The starting design is a 93-residue minibinder that lays two helices against a largely helical, acidic face of bacterioferritin.

Target sequence: MPTKVEQAKAALLEGLNTDLAGELQAIIMYLTYSAQVKGIHRAHLHEFFEGEIEDETKHARYLARKIVALGGRPTTRPADVPAASTIREMLQNVLRAEEDTIARYVERMKQAEALGDYGLANDLQGFIADETGHKEEAELLLAGDWQA

Starting binder: SPGLTPEEREEEEERRFTNFKRRVGQRIRDMVREKLKQAGELGSDRLKMLVNEVRFKLKRILRRATSPEQLRALIPIVDRAGATLQATIDAAR

Co-folded model of the target and the binder:
């Protein structure tokens, strides 16, 4: 019979694995989008996508280690990567993914705090700052020269 | 940091560097957002392109920064880039 604490820990572990699947999705998304970008925008977008891959990889490593430390098994299945045919679609998909990720990390922080894991909550706050930066960068790029 | 283990001290230093890097990134984004807004109000695709070229260069420098000294040195560069962009925008009005 699981206690309320055991149920909360299981929910946290499930949530962390959803987050890891999202980070894996982001890595694949940025890697595949970076390979598809052509033309005069290539240099700027490659720099954007390459920088994002590095950040998402750091997040994925952290999540995988934390899941194991909590007794769970890290997922090997990324969330689905949406198709994109244009630079605008790529950036819109990135923006949506960043918004979803921020929302999940806010919920994860609440779960961590409820279990007294303030170290995890603090680190997730840092991840939210990273993803907010990613989101704002995507917004600025969408406002740039390749609109429409 | 007296009283921390070597591992704890290293983690604290990494956290401080990461947070500093985030703050400089936010400074760049805030400046770019403001200049893109002004370029948009003027309807100038040329100004938007210039702002984006400055963003690209600053973000590359930030990404490559590996020490607090490099981050500190970047702050006045961001501020000067913003001032130069502002002068260009003002001249276009």
């Amino acid at each position: 019979m699981p206690t309320k604490v055991e149920q909360a820990k299981a929910a946290l572990l499930e949530g962390l694995n959803t987050d890891l699947a999202g980070e894996l999705q982001a890595i694949i998304m940025y890697l595949t989008y970076s390979a598809q970008v052509k033309g005069i925008h290539r240099a700027h977008l490659h720099e954007f996508f390459e920088g994002e891959i590095e950040d998402e990889t750091k997040h994925a490593r952290y999540l995988a280690r934390k899941i194991v430390a909590l007794g769970g098994r890290p997922t090997t299945r990324p969330a689905d990567v949406p198709a994109a045919s244009t630079i605008r679609e790529m950036l819109q998909n990135v923006l949506r993914a960043e918004e979803d990720t921020i929302a999940r990390y806010v919920e994860r922080m609440k779960q961590a705090e409820a279990l007294g894991d303030y170290g995890l909550a603090n680190d997730l706050q840092g991840f939210i700052a990273d993803e907010t930066g990613h989101k704002e960068e995507a917004e600025l790029l969408l406002a740039g020269d390749w609109q429409a | 940091s007296p009283g921390l283990t070597p591992e704890e001290r290293e983690e604290e230093e990494e956290r401080r560097f990461t947070n500093f890097k985030r703050r400089v990134g936010q400074r760049i984004r805030d400046m770019v957002r403001e200049k893109l807004k002004q370029a948009g109000e003027l309807g100038s695709d040329r100004l938007k392109m210039l702002v984006n070229e400055v963003r690209f260069k600053l973000k590359r420098i930030l990404r490559r920064a590996t020490s607090p000294e490099q981050l500190r040195a970047l702050i006045p560069i961001v501020d000067r880039a913003g001032a130069t962009l502002q002068a260009t925008i003002d001249a276009a009005r």

All structures and outcomes here are computed predictions, not measurements. On binder helix 1, Arg15, Arg22, Arg29 and Arg33 form salt bridges with target carboxylates, while Leu36 rests on target Leu140. Helix 2 lies across target His44, Glu47, Glu137, Leu140 and Leu141. Each variant is made from, and compared with, the best design so far, called the template.

Problem: What do D45S, R55F and K59Y do together on helix 2?

Solution: The variant ranks far higher and becomes the template. Binder Phe55 keeps the arginine's contacts with target Leu140 and Leu141 and adds Glu137. Binder Tyr59 touches target Glu137 as the lysine did, but also meets Phe48 and hydrogen-bonds to Glu52. Binder Ser45 has no stable partner. Aromatic rings plausibly cover this partly nonpolar surface better, though no substitution can be credited alone.

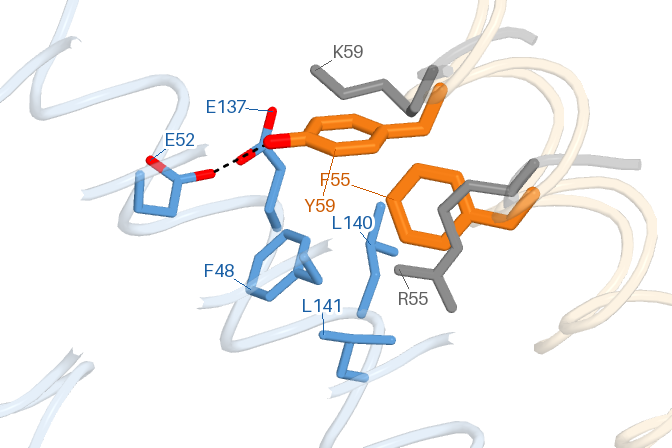
R55F and K59Y, with old side chains gray, new ones orange, and target Phe48, Glu52, Glu137, Leu140 and Leu141 blue. Throughout, dashed lines are the polar contacts of just the one model drawn; the discussion ignores those that don't recur across predictions.

Problem: How does the combination V32M, S45L and F55R fare?

Solution: It ranks far worse and cannot be placed reliably on the target. In the template, binder Val32 and Phe55 both touch target Leu140. Returning a charge to that patch may be costly, but the other substitutions could also contribute.

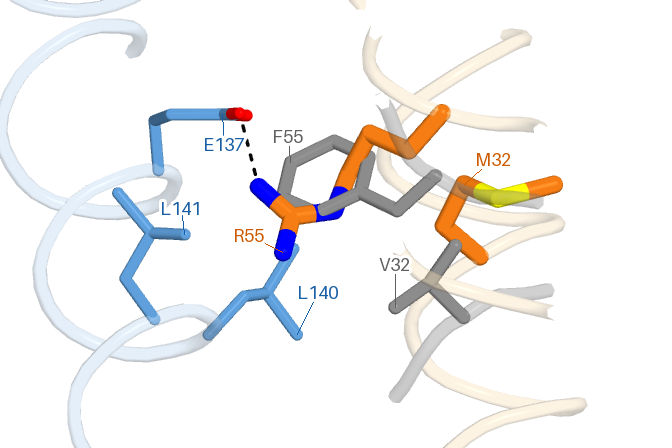
F55R and V32M beside target Glu137, Leu140 and Leu141.

Problem: What follows from R22M on helix 1?

Solution: Predicted affinity decreases sharply, and the binding mode becomes uncertain. Binder Arg22 forms a salt bridge with target Asp130 and a hydrogen bond to the backbone of Gly126. Methionine's side chain can make neither, which probably explains the loss.

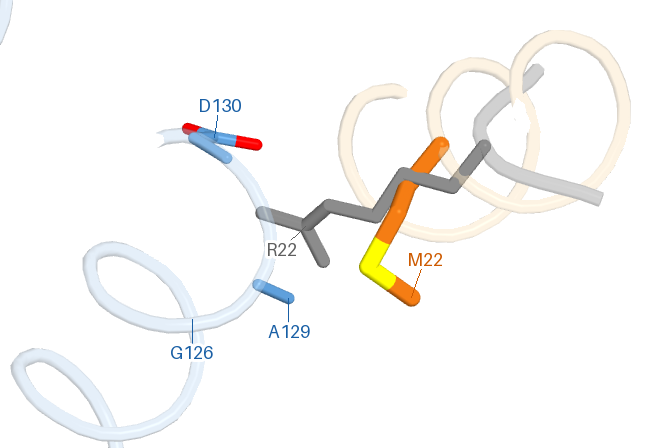
R22M beside target Gly126, Ala129 and Asp130.

Problem: How does R63H on helix 2 compare?

Solution: It ranks lower. Binder Arg63 lies against target Gly51, which histidine only grazes. A shorter, mostly neutral side chain may be a poorer match for the acidic residues around that glycine.

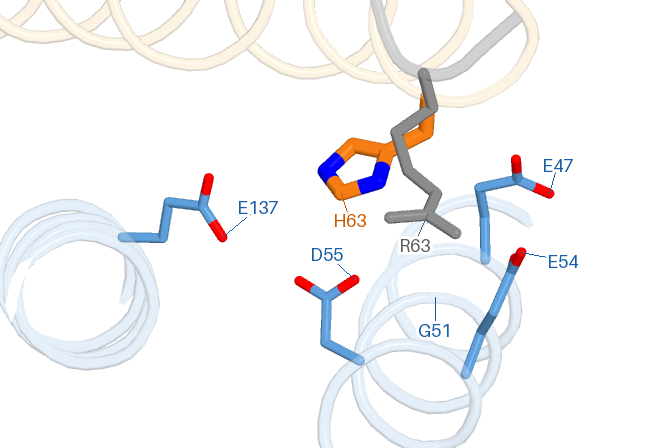
R63H with target Glu47, Gly51, Glu54 and Asp55.

Problem: What is the effect of K48V on helix 2?

Solution: It is predicted to weaken binding. Binder Lys48 only brushes target Ala143 and Gly144, while valine settles against Gly144. Closer packing is evidently not enough, perhaps because a positive charge near target Asp145 is lost.

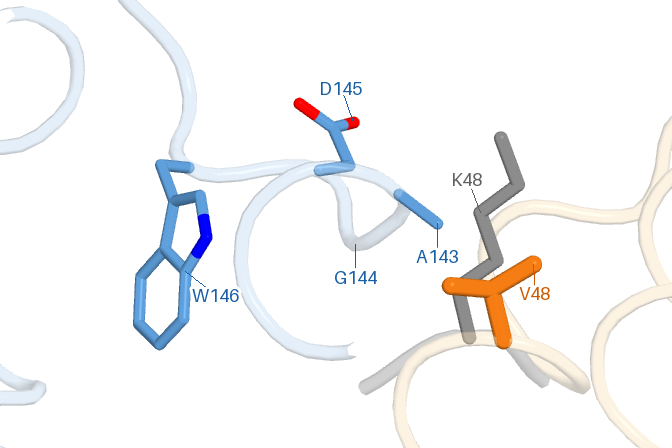
K48V beside target Ala143, Gly144, Asp145 and Trp146.

Problem: What happens with R33Y on helix 1?

Solution: The ranking is about level, and the template stays. Tyrosine keeps the contact with target Leu140 but gives up the salt bridge to Glu136. That bridge may be dispensable because binder Arg29 pairs with the same glutamate.

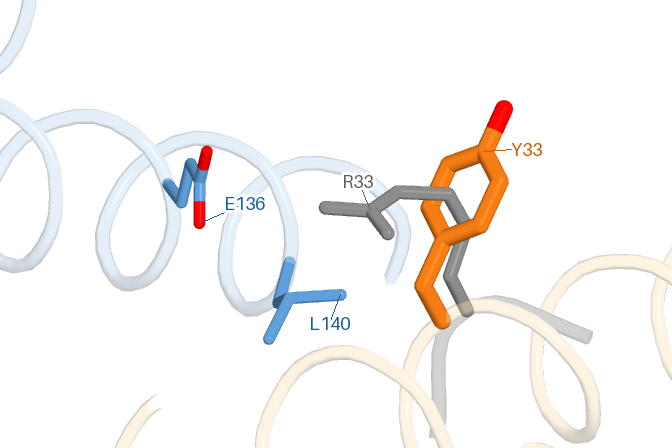
R33Y with target Glu136 and Leu140.

Problem: Where does F56N, on helix 2, rank?

Solution: It ranks worse. Binder Phe56 nestles against target His44, Leu45 and Leu141. Asparagine gains a hydrogen bond to that histidine but leaves both leucines, suggesting that nonpolar coverage is worth more here than the polar bond.

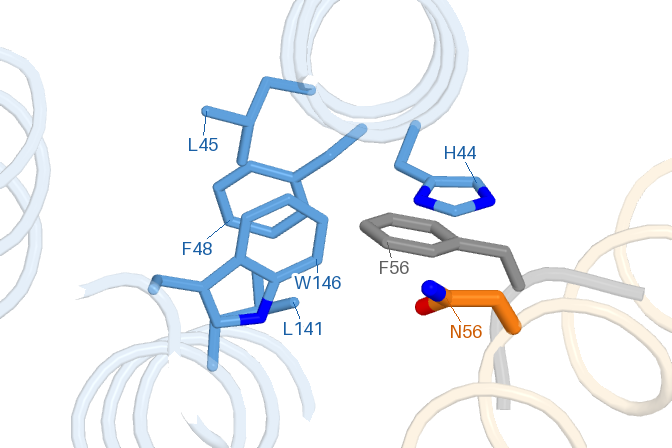
F56N among target His44, Leu45, Phe48, Leu141 and Trp146.

Problem: What does S67T do in a binder loop?

Solution: Predicted affinity is essentially unchanged, and the substitution is not kept. Neither residue holds a contact with the target. Elsewhere, binder Arg63 gains salt bridges and Tyr59 loses contacts, with no net effect.

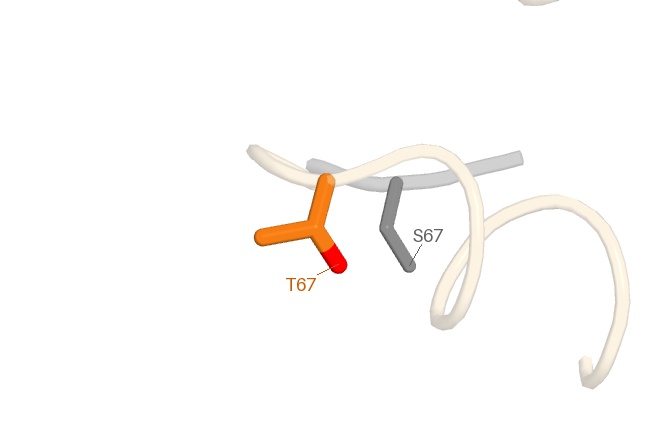
S67T, with no target residue close enough to draw.

Problem: How do V32Q, K48Q and F55H fare together?

Solution: Predicted affinity decreases. Binder Gln32 still touches target Leu140, and binder Gln48 remains peripheral. Binder His55 hydrogen-bonds to target Glu137 but lacks phenylalanine's packing against Leu140 and Leu141, while binder Leu36 also loses its contact. Uncovering the leucines is a plausible cause, though it cannot be separated from removing the lysine's charge.

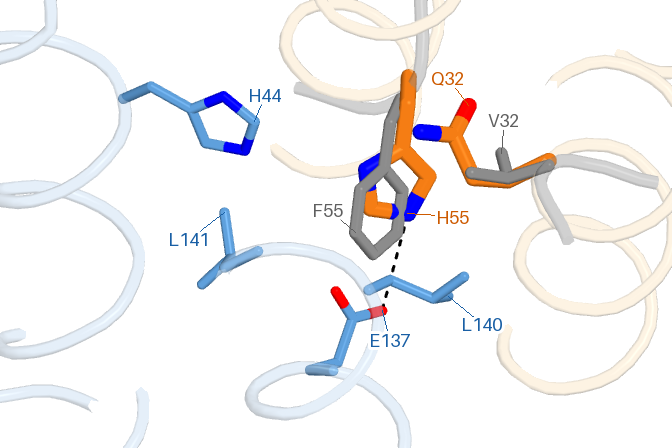
F55H and V32Q with target His44, Glu137, Leu140 and Leu141.

Problem: What comes of S45Q on helix 2?

Solution: The variant ranks about the same, so serine stays. Glutamine just reaches target Asp145, and binder Lys48 gains a salt bridge to that aspartate. Contacts lost by binder Arg29 and Tyr59 may offset this.

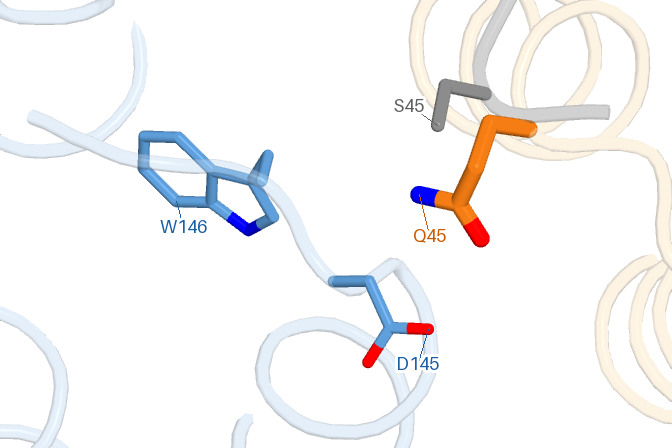
S45Q beside target Asp145 and Trp146.

Problem: How does the template respond to R22N?

Solution: The substitution is predicted to weaken binding. Asparagine hydrogen-bonds to target Asp130, but the salt bridge and the contacts with Gly126 and Ala129 are gone. Keeping a polar link may be why it costs less than methionine, while still falling short of arginine's reach and charge.

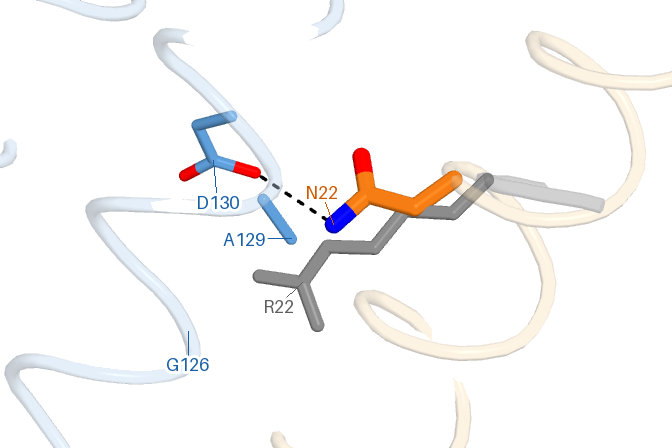
R22N with target Gly126, Ala129 and Asp130.

Problem: What results from combining R22K, R29A and Y59F?

Solution: The variant ranks far lower, with no dependable placement on the target. Alanine cannot make binder Arg29's salt bridges to target Glu136 and Glu137, and phenylalanine lacks the hydroxyl for bonding to target Glu52. Lysine keeps the charge at binder position 22 but offers fewer hydrogen-bonding options. Any of these could contribute.

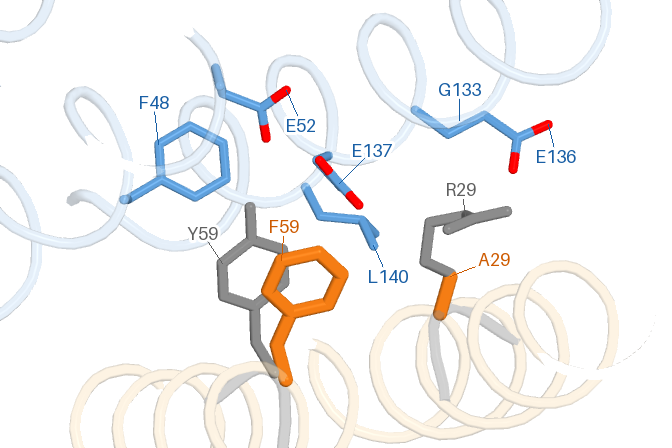
R29A and Y59F, laid onto the template's pose, with target Phe48, Glu52, Glu136, Glu137 and Leu140.

Problem: What does G25A do on helix 1?

Solution: It ranks better and becomes the template. Neither residue has a lasting target contact, so direct interactions do not explain the gain. Alanine favors a helix more than glycine does and may steady the stretch between binder Arg22 and Arg29. Elsewhere, binder Phe56 gains contact with target Phe48, and binder Tyr59 switches its hydrogen bond from target Glu52 to Glu137.

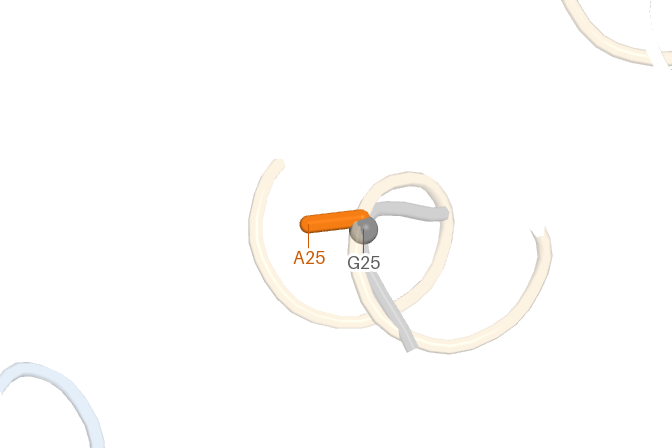
G25A, with no target residue near enough to show.

Problem: How does D30N on helix 1 compare?

Solution: It ranks about level with the template and is not carried forward. Neither aspartate nor asparagine engages the target steadily, so this charge appears to matter little.

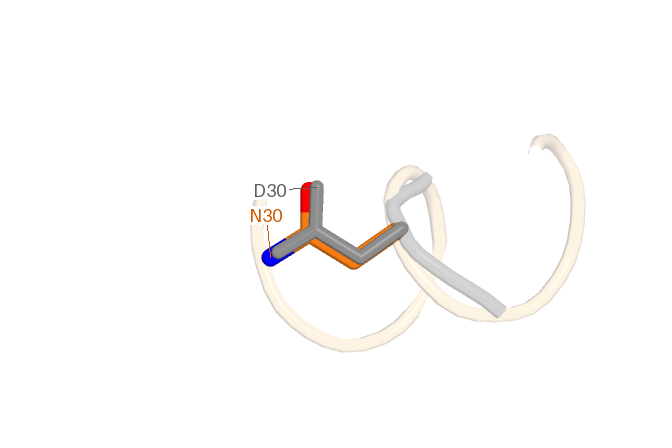
D30N, with no target residue within drawing range.

Problem: What is the effect of N52L on helix 2?

Solution: Predicted affinity increases greatly, and this variant becomes the template. Binder Asn52 only skims target Leu140, Gly144, Asp145 and Trp146, whereas leucine sits against Leu141. Binder Met49 also comes to rest on target Gly144 and Asp145. Replacing an amide with a similarly sized hydrocarbon likely extends the nonpolar patch formed by binder Phe55 and Phe56.

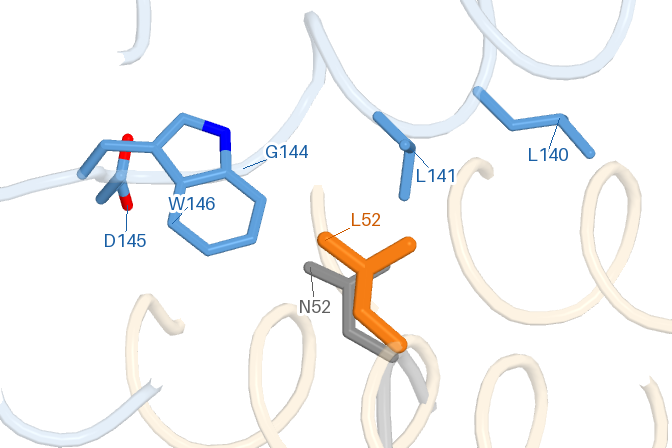
N52L with target Leu140, Leu141, Gly144, Asp145 and Trp146.

The best design overall carries G25A, D45S, N52L, R55F and K59Y. It ranks far higher than the start, with a confidently predicted interface.

Final binder: SPGLTPEEREEEEERRFTNFKRRVAQRIRDMVREKLKQAGELGSSRLKMLVLEVFFKLYRILRRATSPEQLRALIPIVDRAGATLQATIDAAR

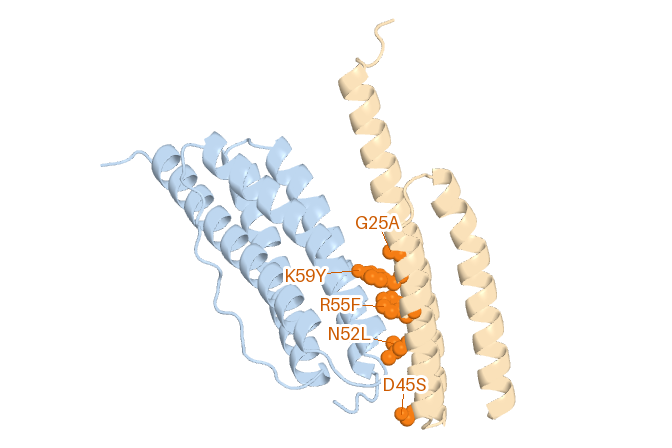
The final complex, with the target pale blue, the binder pale orange, and side chains that differ from the start as orange spheres.

The predictions favor a nonpolar center bordered by positive charge. On binder helix 2, Leu52, Phe55, Phe56 and Tyr59 together cover target Leu45, Phe48 and Leu141, while binder Val32 and Leu36 cover target Leu140. Arginine suits binder position 22, facing target Asp130, and position 63, facing target Glu54 and Asp55. It probably also suits position 29, facing target Glu136 and Glu137. Lysine is favored at binder position 48, near target Asp145, and alanine over glycine at 25. The predictions argue against shortening or neutralizing those basic side chains, and against putting polar residues in the center, even when they offer a new hydrogen bond.